Researcher: The target is bL17, a large ribosomal subunit protein from Methylacidiphilum infernorum. The site is a set of strands with an adjoining loop and a helical patch.

Target sequence: MRHQKRTHKLGRDTQHRSALIANLAKELIEHKRIKTTLIKAKALRPFAEKLITLAKKGTLHARRLVVRKIHSKKAARLLFKEIAPQMQGRIGGYVRIYKMGNRLSDGAKMALIEWTEGQVPVENQKAQKAE

Starting nanobody sequence: QLQLVESGGGLVQPGGSLRLSCEASGFPVKHNPLAWYRQAPGKQRELVAFIPRGGGLNYADSVKGRFTISRDNAKNTVYLQMNSLRPEDTAIYYCAKWQSTGGSIVDLYWGKGTPVTVSS

Folding the sequences together gives this model.
């Protein structure tokens, strides 16, 4: 009983989590800002930041790697053409996670995750630097 | 120092209106995500209204169409206009700001709160 649990759960959990994170990254790219649980937002952050690092290189090889990771040419195109160019002056910190408190239905800790750049007007970007 | 000072709470009859104010010090409201939360006795604080950094207002379903969040950059103040008030809106209302300690995960910084009672 314990052997079956450990072996099967670890393997399936890894594949399931990888697909979930890739889908969340696609949604973040397409919508620029998404609501999800805090746990999922924390798991998404390192994956999304790796995608930006690849997209900043701007090479065909990097684009192919991103398409492989998120399974979407459209999302990869948006990332390379719309999101990554706004990140060229930044090293790291490409996403921000806002803790939003608990969802009333089940108490889950909720969060909003967004790209640090590309969604903020030029005037708002100046105020953000002043902080 | 960072401060959030709420005012404008009080006693109001059902169907009435109140405007809450949150005066901020130590940062400009113009460029910061800001929110109103409320806490009824014995319950957890809940999000009421939210202005994210890039725009796009967000409201709890229970207050949509009745409450409006806004900001006045010249006065460095955030408002919550509450119309068509109901007894279930009775709570302490808190202004909140997300404040980073150097990471990409930001936590809430709370004002002192202002009490609102809706009762006939």
């Amino acid at each position: 009983m314990r052997h079956q649990k450990r072996t099967h759960k670890l393997g399936r959990d890894t594949q399931h989590r990888s697909a979930l994170i890739a889908n969340l990254a696609k949604e973040l790219i397409e919508h620029k800002r998404i609501k999800t649980t805090l746990i999922k937002a924390k798991a998404l952050r390192p994956f999304a930041e790796k995608l930006i690092t690849l997209a900043k290189k701007g090479t065909l090889h990097a684009r192919r790697l991103v398409v492989r990771k998120i399974h979407s040419k459209k999302a990869a195109r948006l990332l390379f053409k719309e999101i990554a160019p706004q990140m060229q002056g930044r090293i790291g910190g490409y996403v921000r996670i806002y803790k939003m408190g608990n969802r009333l239905s089940d108490g889950a800790k909720m969060a909003l995750i967004e790209w640090t750049e590309g969604q903020v007007p030029v005037e708002n970007q100046k105020a953000q630097k002043a902080e | 120092q960072l401060q959030l000072v709420e005012s404008g709470g009080g006693l109001v009859q059902p169907g009435g209106s109140l405007r809450l104010s949150c005066e901020a010090s130590g940062f400009p409201v113009k460029h910061n995500p800001l929110a109103w939360y409320r806490q009824a006795p014995g319950k957890q604080r809940e999000l009421v209204a939210f202005i994210p950094r890039g725009g796009g207002l967000n409201y709890a379903d229970s207050v949509k169409g009745r409450f409006t969040i806004s900001r006045d950059n010249a006065k460095n103040t955030v408002y919550l206009q509450m119309n068509s008030l109901r007894p279930e809106d009775t709570a302490i209302y808190y202004c909140a700001k997300w404040q980073s300690t150097g990471g990409s995960i930001v936590d809430l910084y709370w004002g002192k709160g202002t009490p609102v009672t809706v009762s006939s």

How much is known about this pair?

Modeller: Every structure and binding outcome here comes from computation, with nothing measured. The starting nanobody has no reliable predicted placement on the target. Residues are numbered sequentially along each chain, without an antibody scheme.

Researcher: Call the best design so far the baseline. What is the expected effect of changing the binder's His31 to Val?

Modeller: Essentially no effect on binding is expected, so the baseline stays. This CDR1 mutation swaps a polar ring for a small hydrophobic group, but neither version docks convincingly.

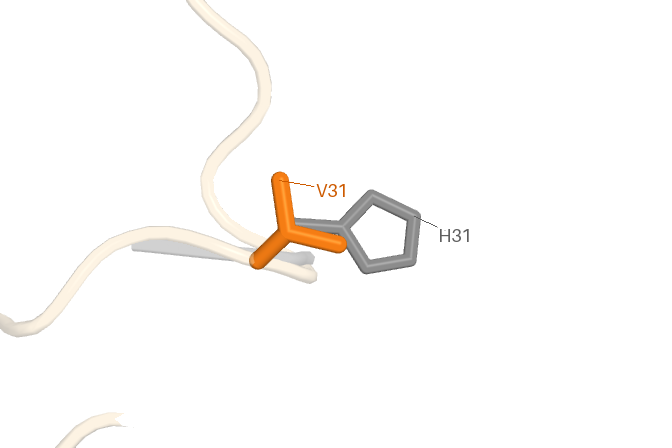
His31 to Val, with the old binder laid onto the new pose, the old side chain gray and the new orange; target residues, otherwise blue, are too distant to draw. Each close-up shows one of several predicted models, with close polar atoms joined by dashes; the description keeps to bonds found in a majority of the models.

Researcher: Do Pro33 to Met, Phe50 to Asp and Ile105 to Leu together hold the target more firmly?

Modeller: No, less firmly in the prediction, so they are dropped. All three CDRs change and the placement remains uncertain, leaving no contacts to explain the decline.

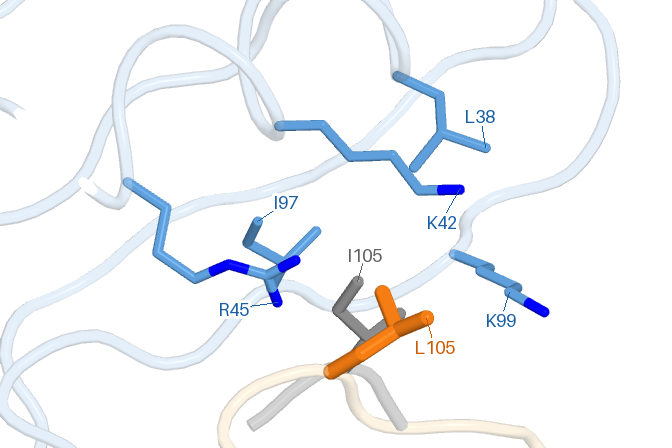
Ile105 to Leu, with target Leu38, Lys42, Arg45, Ile97 and Lys99.

Researcher: Which way do Pro52 to Leu, Asn58 to Leu and Trp98 to Arg push binding?

Modeller: Downward, as modelled. CDR2 gains hydrophobic side chains while CDR3 trades an aromatic ring for a positive charge. The binder still has no dependable position, and no single mutation can be blamed.

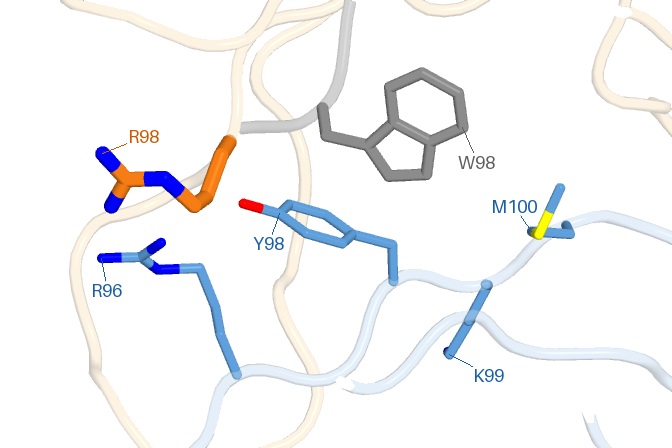
Trp98 to Arg, with target Arg96, Tyr98, Lys99 and Met100.

Researcher: What should I expect from Ser104 to Thr, Asp107 to Gly and Leu108 to Lys?

Modeller: They are expected to diminish binding. CDR3 becomes more positive, which may suit this basic site poorly, though there is no trustworthy complex to support that. The starting design remains the baseline.

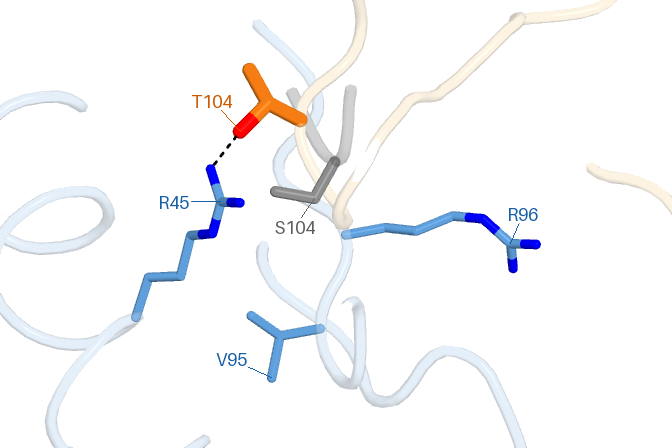
Ser104 to Thr, with target Arg45, Val95 and Arg96.

Researcher: Does Asn58 to Trp give a firmer hold?

Modeller: Yes, a firmer one is predicted, and this mutant becomes the baseline. The binder now takes a defined position, with Trp58 in CDR2 resting against target Arg33, Lys35 and Leu112. A broad ring plausibly suits the leucine and the hydrocarbon stems of the basic residues better than a small amide does.

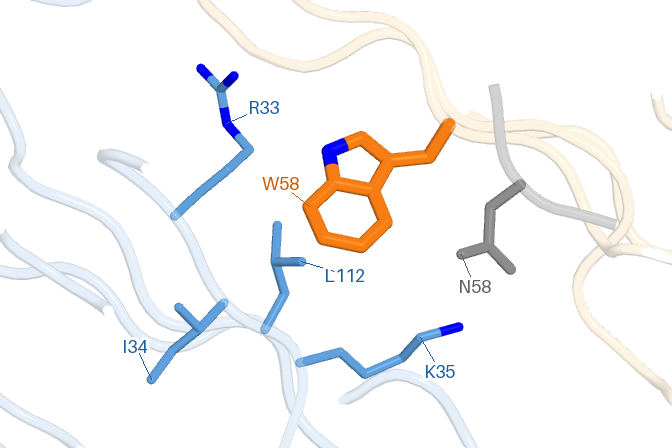
Asn58 to Trp, with target Arg33, Ile34, Lys35 and Leu112.

Researcher: In which direction does Asp107 to Gln move binding?

Modeller: Downward, by the prediction. In the baseline, this CDR3 aspartate lies against target Lys99 and forms a salt bridge with it. The mutant has no clear placement, perhaps because neutral glutamine cannot supply that charge pairing.

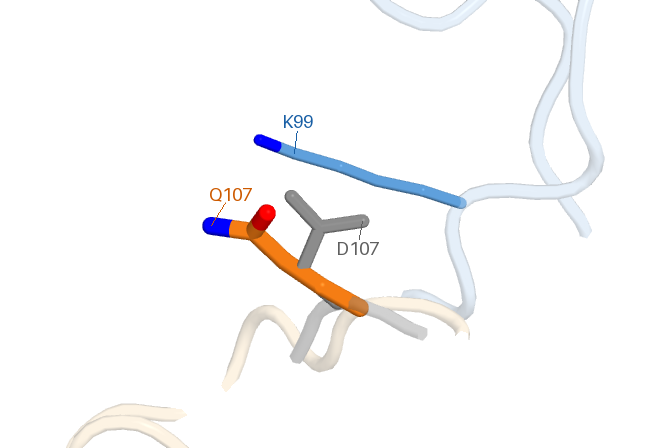
Asp107 to Gln, with target Lys99.

Researcher: What is the expected effect of Gly56 to Ser, Trp98 to Tyr and Val106 to Ala?

Modeller: Weaker binding is expected, and the docking becomes uncertain. Gly56 in CDR2 only grazes target Arg33. In CDR3, Trp98 sits against target Tyr98 and Met100 and hydrogen-bonds to the Lys99 backbone. The binder's Val106 meets target Arg96 and Tyr98, while its backbone pairs with those of Ile97 and Lys99. Shrinking both CDR3 side chains probably costs packing, but their effects cannot be separated.

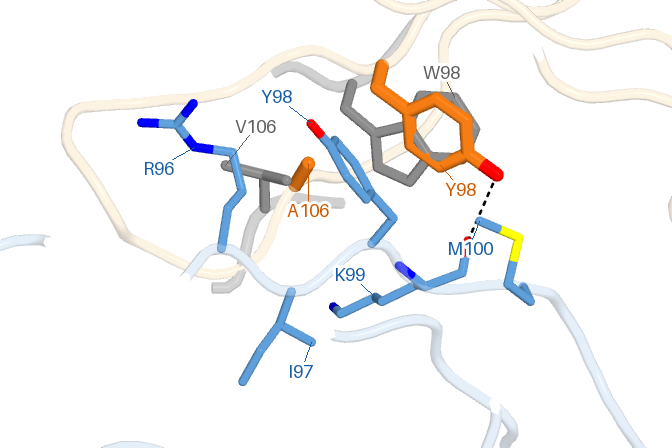
Val106 to Ala and Trp98 to Tyr, with target Arg96 through Met100.

Researcher: Is the target held more tightly with Leu57 to Tyr, Tyr59 to Asn and Trp98 to Val?

Modeller: No, far less tightly as computed, with no settled arrangement. Neither CDR2 residue, Leu57 or Tyr59, touches the target consistently in the baseline. Losing the Trp98 ring and its hydrogen bond is a plausible cause, although the other mutations could disturb the binder's own shape.

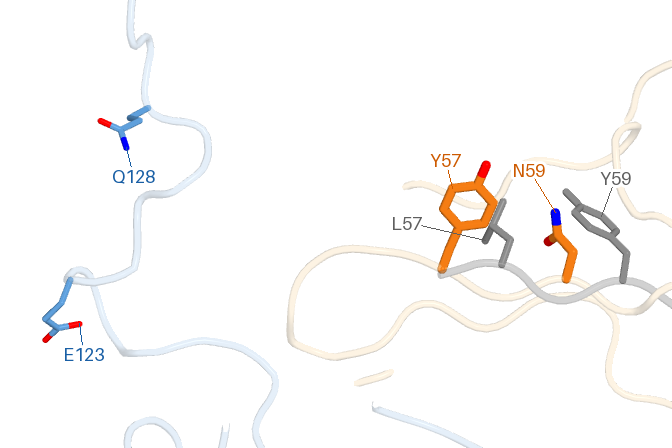
Leu57 to Tyr and Tyr59 to Asn, with target Glu123 and Gln128.

Researcher: Where do Gly56 to Thr, Trp98 to Tyr and Val106 to Ala take binding?

Modeller: Downward in the prediction, again without a reliable placement. Threonine in place of serine at position 56, near target Arg33, does not rescue the combination. That fits a cost from reduced CDR3 packing around target Tyr98, though both mutants also lose the flexible glycine.

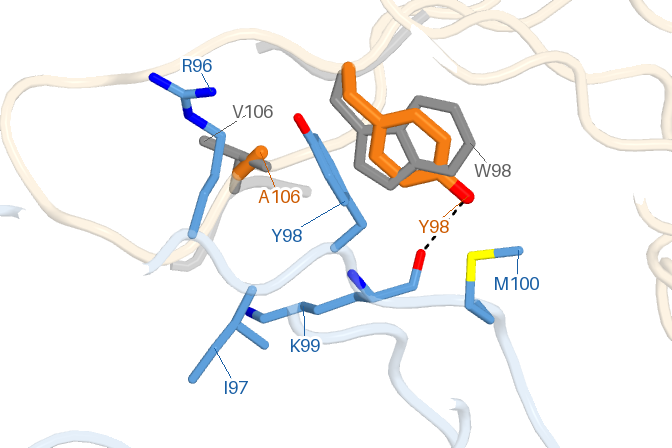
Val106 to Ala and Trp98 to Tyr, with target Arg96 through Met100.

Researcher: What should Trp98 to Leu do alone?

Modeller: It is expected to diminish binding greatly, and the defined pose disappears. This isolates the binder's position 98. Leucine is hydrophobic, but lacks both the broad ring that covers target Tyr98 and Met100 and a side-chain donor for the Lys99 backbone. Hydrophobicity alone seems insufficient.

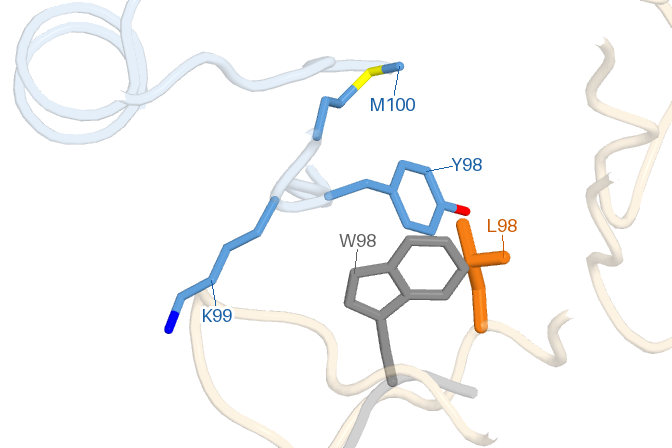
Trp98 to Leu, with target Tyr98, Lys99 and Met100.

Researcher: Does Arg53 to Ser leave the target more firmly bound?

Modeller: No, much less firmly, as modelled, and the placement becomes doubtful. Arg53 in CDR2 sits near the like charge of target Arg96, but also hydrogen-bonds to the backbone of target Thr116. Losing arginine's reach and that bond may outweigh any relief from repulsion.

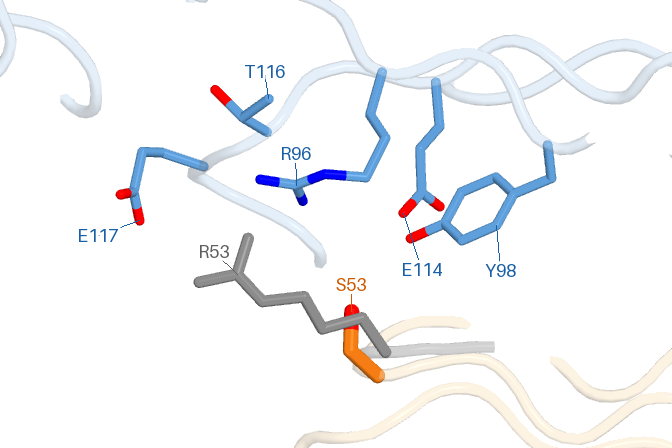
Arg53 to Ser, laid onto the earlier design's pose, with target Arg96, Tyr98, Glu114, Thr116 and Glu117.

Researcher: Which way does Arg53 to Asn push it?

Modeller: Predicted binding goes down, with no dependable pose. Asparagine can donate hydrogen bonds but, like serine, is neutral and may be too short to reach target Thr116. The baseline still carries only Asn58 to Trp.

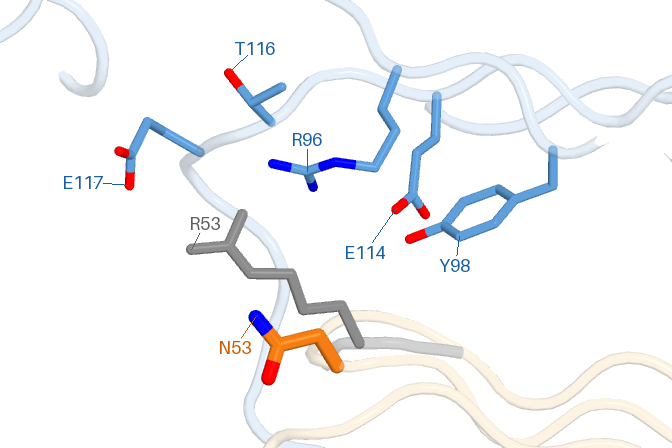
Arg53 to Asn, with target Arg96, Tyr98, Glu114, Thr116 and Glu117.

Researcher: What effect is expected from Val106 to Leu?

Modeller: It is expected to enhance binding greatly, and it joins the baseline. This CDR3 position keeps the same target partners, packing against Arg96 and Tyr98 and pairing backbones with Ile97 and Lys99. Those contacts alone do not explain the gain; the longer leucine may fill the space more snugly.

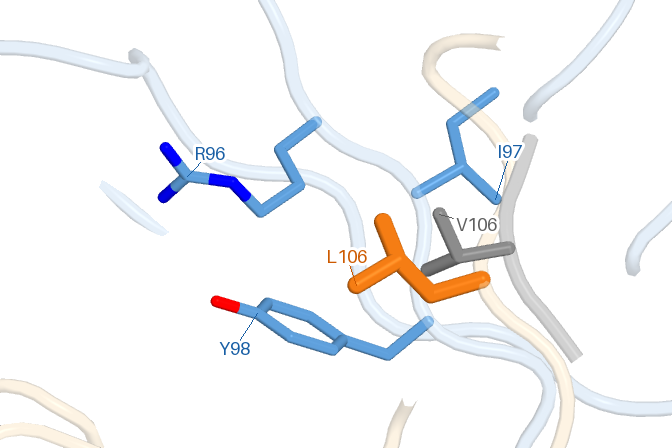
Val106 to Leu, with target Arg96, Ile97 and Tyr98.

Researcher: Does Pro33 to Val tighten the hold?

Modeller: No, the predicted hold is far looser, so proline stays. Either residue touches target Tyr98, but the binder shifts position with valine. Proline's rigid ring may keep CDR1 in a shape that supports the wider interface.

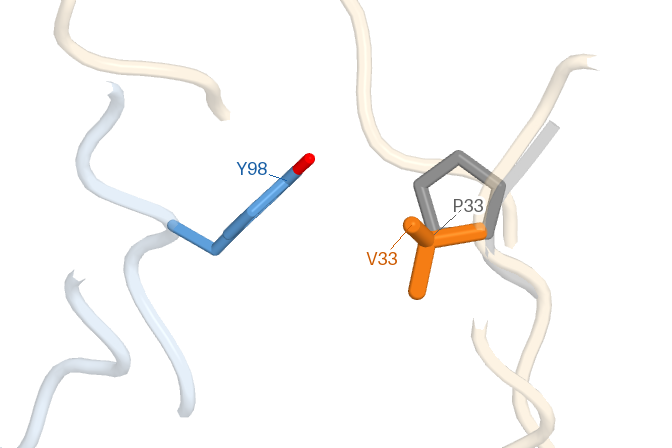
Pro33 to Val, with target Tyr98.

Researcher: In which direction do Pro52 to Asn, Ile105 to Val and Asp107 to Glu move binding?

Modeller: Upward, by the prediction, and all three are kept. In CDR2, Asn52 lies against target Arg33 as proline does, although the binder's Gly54 loses its backbone hydrogen bond to that arginine. In CDR3, Val105 retains contact with target Ile97 and Lys99 but gives up Lys42 and Arg45. Glu107 preserves the packing and salt bridge with target Lys99. These contacts offer no clear reason for the gain, and no mutation can take sole credit.

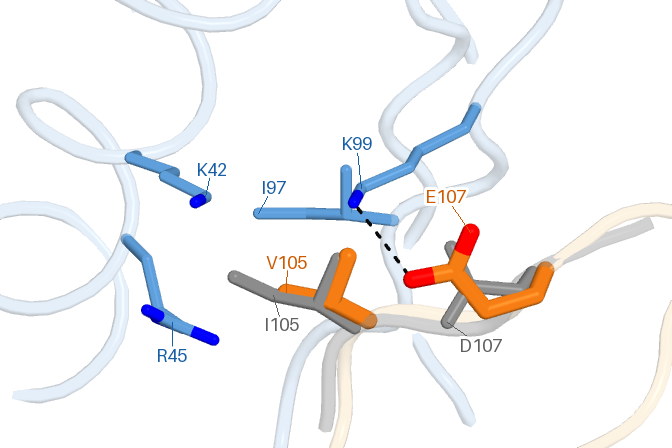
Ile105 to Val and Asp107 to Glu, with target Lys42, Arg45, Ile97 and Lys99.

Researcher: Which design is best overall?

Modeller: The one combining Pro52 to Asn, Asn58 to Trp, Ile105 to Val, Val106 to Leu and Asp107 to Glu. Its predicted binding is far better than the starting design's, with moderate confidence in the interface.

Final sequence: QLQLVESGGGLVQPGGSLRLSCEASGFPVKHNPLAWYRQAPGKQRELVAFINRGGGLWYADSVKGRFTISRDNAKNTVYLQMNSLRPEDTAIYYCAKWQSTGGSVLELYWGKGTPVTVSS

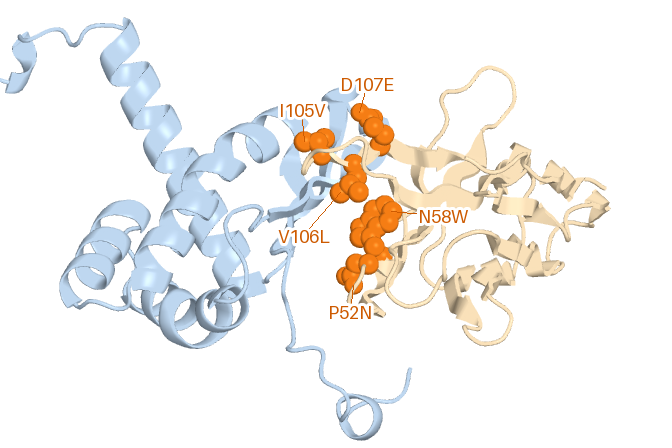
The final complex, with the target pale blue, the binder pale orange and side chains that differ from the start as orange spheres.

Researcher: What does this target want from a binder?

Modeller: The predictions favor a CDR3 that pairs its backbone with the target strand at Ile97 and Lys99, here through the binder's Ser104 and Leu106. They favor leucine at 106 against target Arg96 and Tyr98, tryptophan at 98 over target Tyr98 and Met100, and an acidic residue at 107 facing target Lys99. Elsewhere on the binder, they prefer tryptophan at 58 beside target Lys35, proline at 33 and arginine at 53. The binder's Tyr37, Phe50 and Leu108 also gather around target Met100, though none is tested alone.

They argue against shrinking Trp98, neutralizing position 107, replacing Pro33 with valine, or shortening Arg53 merely because it sits near another positive charge.